Biochemist: The target is the serine/threonine kinase associate protein KapA, from Myxococcaceae.

Target sequence: MDMLPQPSRTLKFDGFWRWLQEHTQCILRCGSVDAMLYDHDDFHWVVLEEDRQHIIQVLKGKVLVGELVMAGREVTEVNVAPDPDSGTQGHFLVELMGGPKEDPQVLYHFIMAHGIDPAPGHKDLKH

Starting minibinder: MITFEEFIRELATNPELNQEDLRREIAEFLAENGIENSPETKRQAMRVFFRGRYEYYESLAEQ

A model of the two together, with the target as the first chain:
């Protein structure tokens, strides 16, 4: 056995969202069927909430380059796993699920440079 | 005869395709080819779709 698979995990949307607010620099790309945002030189990412919507923005300097507006309340489950397409770079695929329980859909996705820590507040769990 | 992945990547180059259209196209392809329409298969399809759409948009920006 040359390599162990990275564990996948499931999160609540609120936990994922709080984590994302602390790790905007880890976003490599994200999107939905209708919109795709990706990183580039001199871009930086901003996440914010407005009118019960969860918004991802990409800026170049002070200029808004792109925006993804998510209906976070429609997200029923967040799946995090190693991105199978990243090879040795160790990226993570985050899938935001929604729709009927018997027919779940991937509403939004993120490719992250780093995995998501254990549940927030478990900083000293290993002791 | 095209593979499931090739089919999805072709859909990813159609910017007029919305979420509902995509779901319908996937379900129809799976049924026509006798492939189980499971949650795992649908997630796999979406992984291929998003990668393909990213590559499509990237190619447009590069000209």
């Amino acid at each position: 056995m040359d390599m162990l698979p990275q564990p996948s995990r499931t999160l609540k949307f609120d936990g994922f969202w709080r984590w994302l607010q602390e790790h905007t620099q880890c976003i490599l790309r994200c999107g939905s069927v209708d919109a795709m945002l990706y990183d580039h030189d001199d871009f930086h990412w901003v996440v914010l909430e407005e009118d019960r919507q969860h918004i991802i923005q990409v800026l170049k300097g002070k200029v808004l380059v792109g925006e993804l507006v998510m209906a976070g309340r429609e997200v029923t489950e967040v799946n995090v796993a190693p991105d199978p397409d990243s090879g040795t770079q160790g990226h993570f695929l985050v899938e935001l699920m929604g729709g009927p329980k018997e027919d779940p859909q991937v509403l939004y996705h993120f490719i992250m440079a780093h995995g998501i820590d254990p549940a927030p507040g478990h900083k000293d769990l290993k002791h | 005869m095209i593979t499931f992945e090739e089919f999805i990547r072709e859909l990813a180059t159609n910017p007029e395709l919305n979420q509902e259209d995509l779901r319908r196209e996937i379900a129809e392809f799976l049924a026509e080819n006798g492939i189980e329409n499971s949650p795992e298969t649908k997630r796999q399809a979406m992984r291929v779709f998003f990668r393909g759409r990213y590559e499509y948009y990237e190619s447009l920006a590069e000209q």

Structural biologist: All structures and outcomes here are computed, not measured.

Biochemist: What do the binder replacements Leu17Met and Gln44Leu do?

Structural biologist: They are predicted to be advantageous, giving a new running best. Loop residue 17 still only grazes target Val33 and Asp34, and position 44 in helix 3 makes no lasting contact. Binder Met46 gains packing against target Gln105, but the cause of the improvement is unclear.

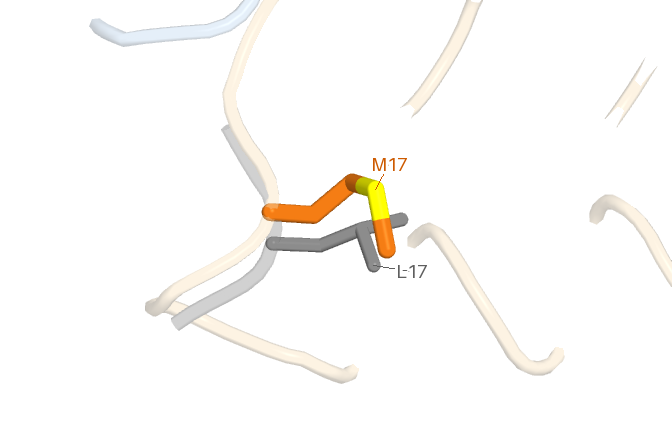
Leu17Met, with the old side chain gray and the new orange; target residues, otherwise blue, are too distant to appear. These views use one predicted model apiece and draw its polar contacts as dashes; some don't hold up in repeat predictions, and the text doesn't count them.

Biochemist: What about Asn18Tyr, Arg23Pro and Phe50Trp?

Structural biologist: The predicted effect is strongly negative, and the binder shifts. Position 18 loses its faint contact. Proline, a poor fit for helix 2, gives up arginine's salt bridge and hydrogen bond to target Asp103. In helix 3, the bulkier tryptophan trades target Val106 for Met36.

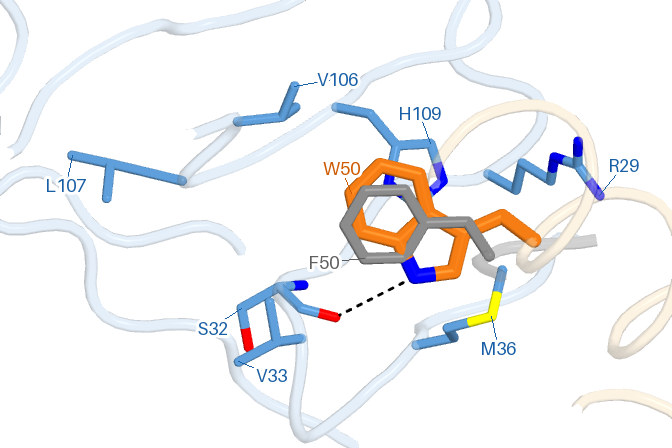
Phe50Trp among target Val33, Met36, Val106 and His109.

Biochemist: And Arg51Lys with Tyr54Phe, in helix 3?

Structural biologist: The pair is predicted to be tolerated, without gain, so it is not kept. Arginine lies near the like-charged target Arg29, whereas lysine pairs with target Asp85. Phenylalanine keeps target Arg29 and Tyr38 and adds Met36. Binder Arg47 loses its own bridge to Asp85, perhaps cancelling any benefit.

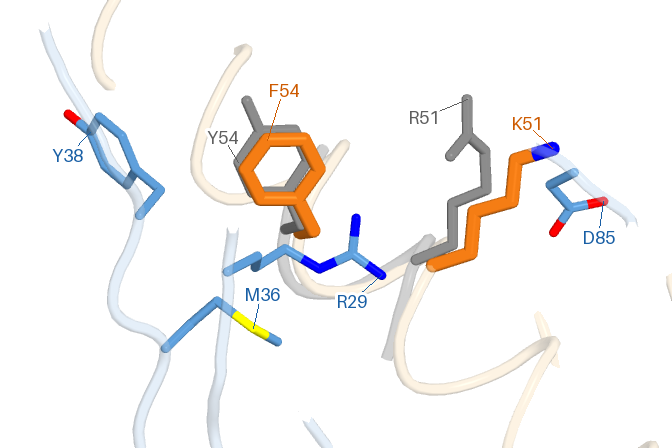
Arg51Lys and Tyr54Phe beside target Arg29, Met36, Tyr38 and Asp85.

Biochemist: How do Phe4Leu, Arg23Gln and Tyr54Phe fare?

Structural biologist: Their predicted effect is positive, and all enter the running best. Position 4, in helix 1, stays off the interface. Gln23 rests against target Gln105 without arginine's bonds to Asp103, and Phe54 holds target Arg29 and Tyr38 without a hydroxyl. No single replacement can take the credit.

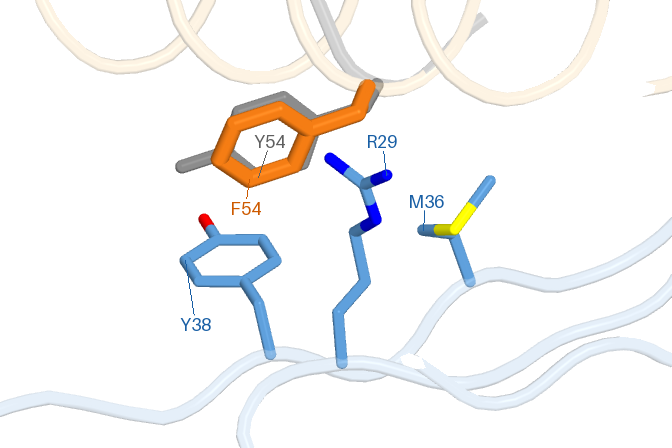
Tyr54Phe with target Arg29, Met36 and Tyr38.

Biochemist: What follows from Met17Gln and Lys42Ile?

Structural biologist: This step is predicted to be very damaging, leaving no reliable binding mode. Met17 is peripheral, but Lys42 in helix 3 forms a salt bridge with target Asp103. Isoleucine cannot, which may contribute.

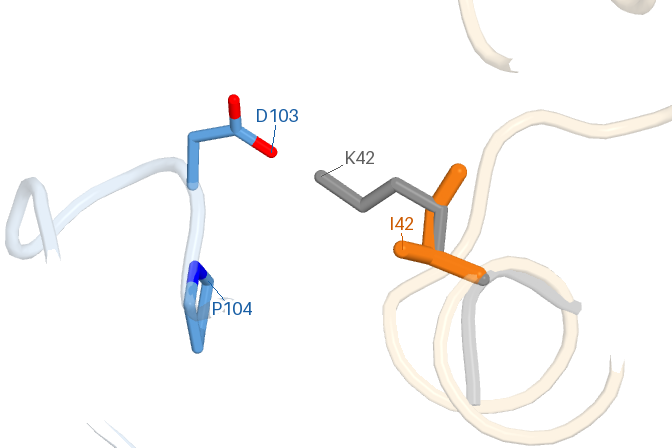
Lys42Ile overlaid on the earlier pose, near target Asp103 and Pro104.

Biochemist: And Asn18Asp, Arg47Asp and Arg53Ala?

Structural biologist: The predicted effect is sharply negative, and the binder's placement becomes uncertain. In the running best, Arg47 lies against target Pro84 and Leu93, while Arg53 hydrogen-bonds to the backbone of target Val33 and covers Met36. Alanine lacks that reach, and both new aspartates might be repelled by acidic target loops.

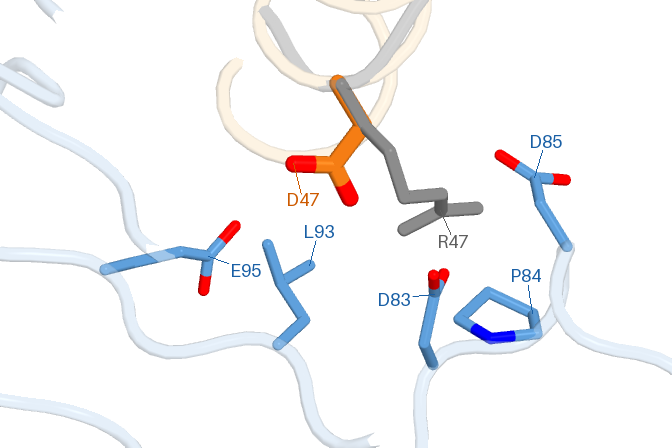
Arg47Asp overlaid on the earlier pose, near target Pro84, Asp85 and Leu93.

Biochemist: What about Gln19Arg, in helix 2, with Phe54Tyr?

Structural biologist: Together they are predicted to be damaging. Arginine retains target Val33 and Val106 and adds Leu107, but loses glutamine's hydrogen bond to Gln105. Tyr54 keeps the same partners, while binder Arg53 slips off target Met36. New contacts need not mean a better design.

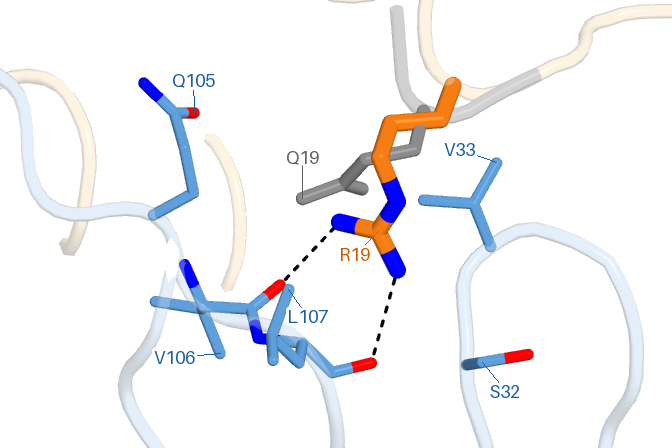
Gln19Arg beside target Val33, Gln105, Val106 and Leu107.

Biochemist: How does Arg43Phe with Phe50His compare?

Structural biologist: It has a large negative predicted effect, with no dependable pose. Arg43, in helix 3, lies along target Asn79 and Met97 and pairs with Glu95, which phenylalanine cannot do. Phe50 sits among target Ser32, Val33, Met36, Val106 and His109, a largely nonpolar patch that probably suits histidine less.

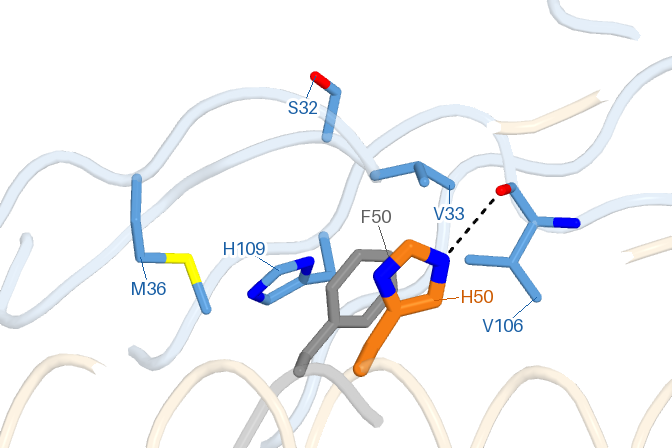
Phe50His among target Ser32, Val33, Met36, Val106 and His109.

Biochemist: And Gln19Glu with Phe50Asn?

Structural biologist: These are predicted to be severely damaging, and docking is uncertain. Glutamate lacks the amide through which Gln19 can donate a hydrogen bond to the backbone of target Val106. Small, polar asparagine probably leaves the Phe50 site underfilled.

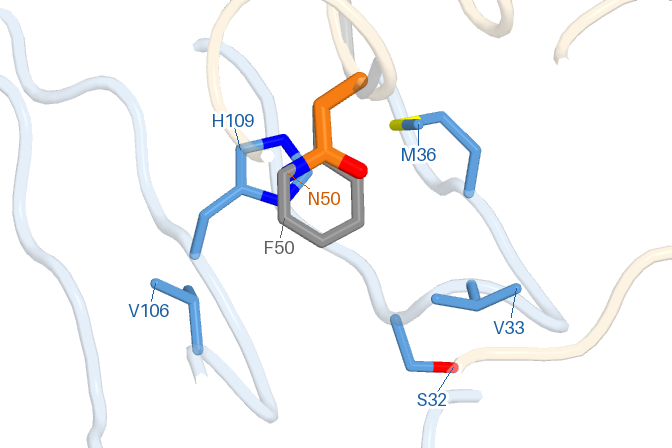
Phe50Asn overlaid on the earlier pose, near target Val33, Met36 and Val106.

Biochemist: What do Asn18Thr and Lys42Arg give?

Structural biologist: A negative predicted effect. Thr18 still skims target Val33 and Asp34, and Arg42 preserves the bridge to target Asp103, so the contacts offer no explanation.

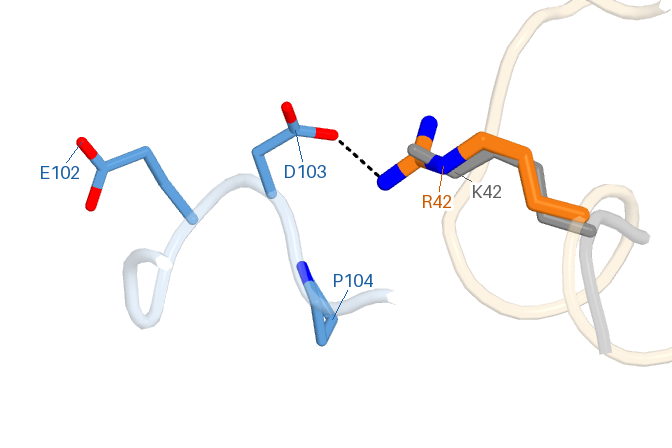
Lys42Arg beside target Glu102, Asp103 and Pro104.

Biochemist: And Met17Asn with Arg43Lys?

Structural biologist: The step is predicted to be highly damaging, with no trustworthy pose. Lysine keeps the charge but may not reproduce arginine's fit across target Asn79, Glu95 and Met97. The loop replacement could also be responsible.

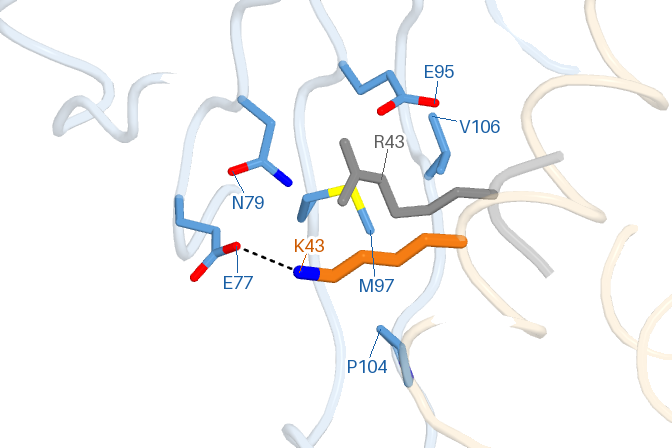
Arg43Lys with target Asn79, Glu95 and Met97.

Biochemist: What happens with Lys42Tyr and Tyr57Phe, both in helix 3?

Structural biologist: The predicted effect is strongly negative. Tyr42 leans on target Gln105 instead of pairing with Asp103, and Gln105 switches its hydrogen bond from binder Gln19 to Gln23. Phe57 keeps target Met36 and adds Ala35, making position 42 the likelier cause.

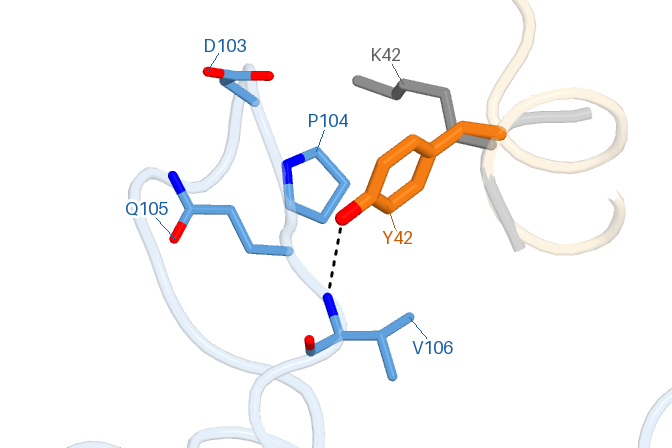
Lys42Tyr near target Asp103 and Gln105.

Biochemist: How about Lys42Trp, Phe49Ile and Phe54Ala?

Structural biologist: They are predicted to be very damaging, and the binder cannot be placed reliably. Helix 3 loses its charge opposite target Asp103, the ring against target Val33, and the ring against target Arg29 and Tyr38. Any of these could matter.

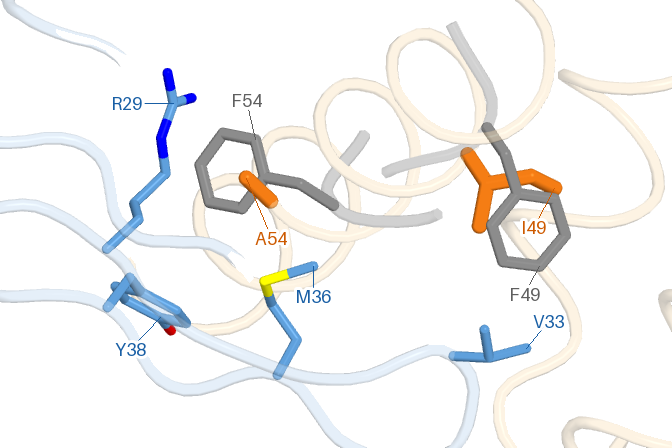
Phe49Ile and Phe54Ala beside target Arg29, Val33, Met36 and Tyr38.

Biochemist: And Met17Leu, Lys42Ile and Arg53Ser?

Structural biologist: Here too the predicted effect is heavily negative, with the pose unresolved. Leu17 restores the starting residue, but isoleucine cannot pair with target Asp103, and serine is probably too short to reach the backbone of target Val33.

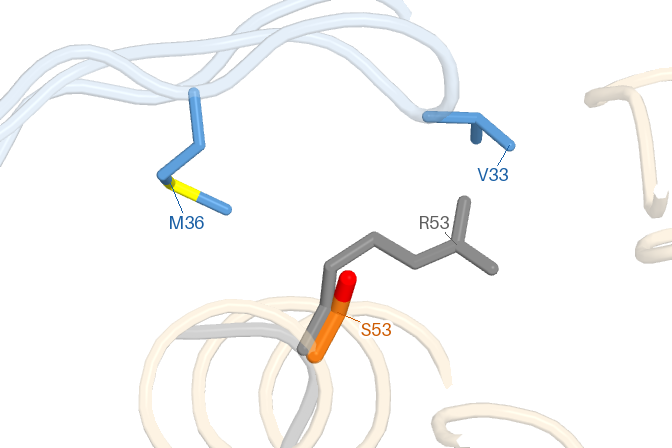
Arg53Ser overlaid on the earlier pose, near target Val33 and Met36.

Biochemist: What do Arg51Lys and Glu58Lys do?

Structural biologist: They are predicted to be advantageous and join the running best. Lys51 touches target Asp85 as arginine does. Lys58, late in helix 3, reaches target Tyr38, whereas glutamate has no stable partner. That contact may explain the gain, though it is not tested alone.

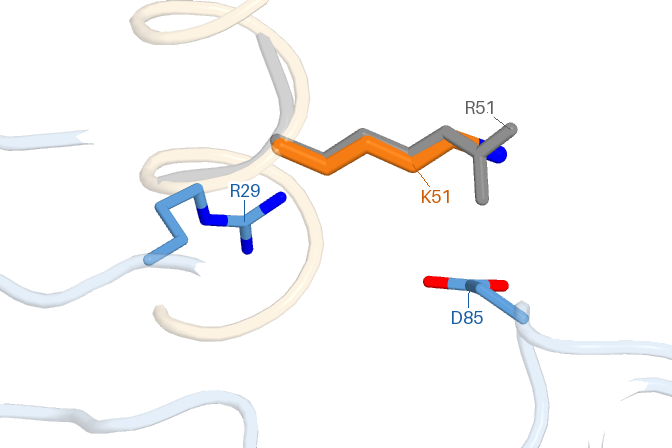
Arg51Lys with target Arg29 and Asp85.

Biochemist: And Gln23Thr with Lys51Gln?

Structural biologist: This pair is predicted to be damaging. The shorter threonine hardly reaches target Gln105, and Gln51 leaves target Asp85 to hydrogen-bond with Arg29. Reduced packing or the lost positive charge could be the cost.

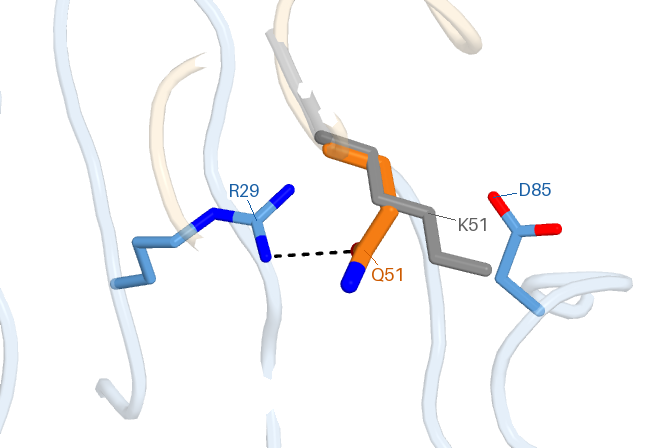
Lys51Gln with target Arg29 and Asp85.

Biochemist: What about Asn18Thr and Val48Ile?

Structural biologist: Their predicted effect is neutral, so the running best stands. Position 18 remains marginal and position 48, in helix 3, has no persistent target contact. Binder Lys51 gains a salt bridge to target Asp85 without evident benefit.

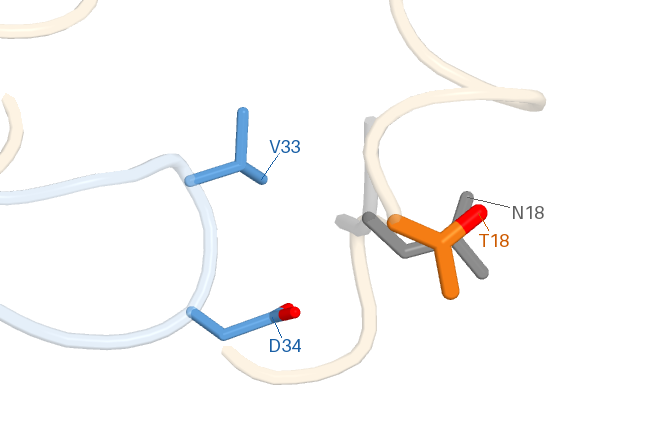
Asn18Thr near target Val33 and Asp34.

Biochemist: And Tyr57Leu with Ser59Arg?

Structural biologist: They are predicted to be tolerated, but bring no gain and are not kept. Leucine only brushes target Met36, and position 59 stays off the interface, suggesting that the ring at 57 is dispensable.

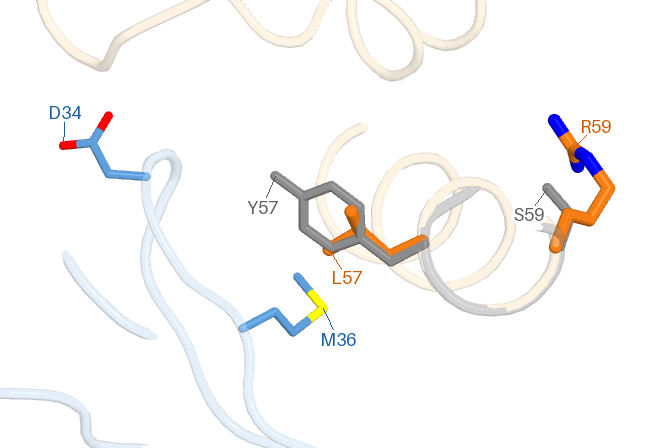
Tyr57Leu and Ser59Arg with target Asp34 and Met36.

Biochemist: How do Gln19Tyr and Phe50Pro fare?

Structural biologist: Their predicted effect is strongly negative, and no convincing pose emerges. Proline removes the ring nestled among target Val33, Met36 and Val106 and probably distorts helix 3. Tyrosine may also fail to match glutamine's hydrogen bond to the backbone of target Val106.

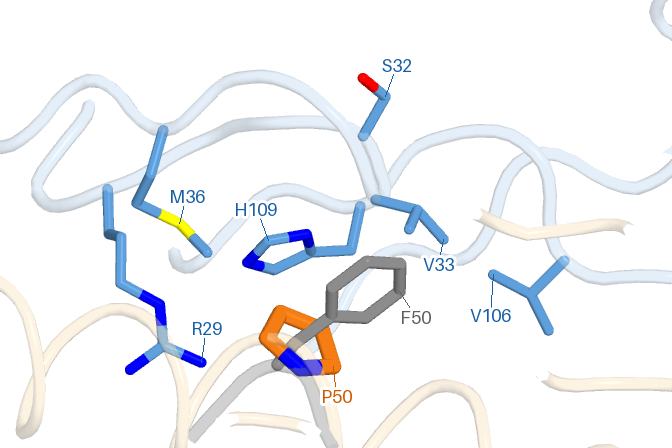
Phe50Pro overlaid on the earlier pose, near target Val33, Met36, Val106 and His109.

Biochemist: Which design is best overall?

Structural biologist: The one carrying Phe4Leu, Leu17Met, Arg23Gln, Gln44Leu, Arg51Lys, Tyr54Phe and Glu58Lys. It is predicted to be far better than the start, with a confidently modelled interface.

Its sequence: MITLEEFIRELATNPEMNQEDLQREIAEFLAENGIENSPETKRLAMRVFFKGRFEYYKSLAEQ

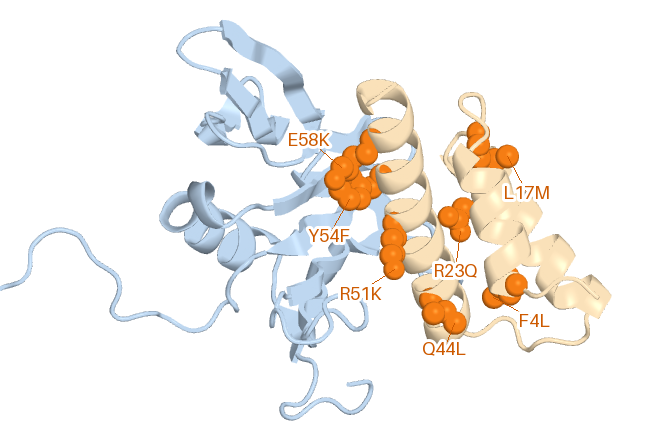
The final complex, with the target pale blue, the binder pale orange and changed side chains as orange spheres.

Biochemist: So what does this target want from a binder?

Structural biologist: The predictions favor an interface carried by helix 3, with phenylalanine at 50 in the patch around target Val33, Met36 and Val106, flanked by rings at 49 and 54. They favor positive side chains facing the target's acids: binder Lys42 at Asp103, Arg43 at Glu95, and Arg47 and Lys51 near Asp85. Binder Gln19 and Arg53 supply hydrogen bonds to the target backbone, while Gln23 and Lys58 add packing.

They disfavor designs that replace Phe50, Lys42, Arg43 or Gln19, even conservatively, shorten Arg53, make position 47 acidic or put proline in a helix. Because every step combines replacements, these preferences for individual positions remain inferences.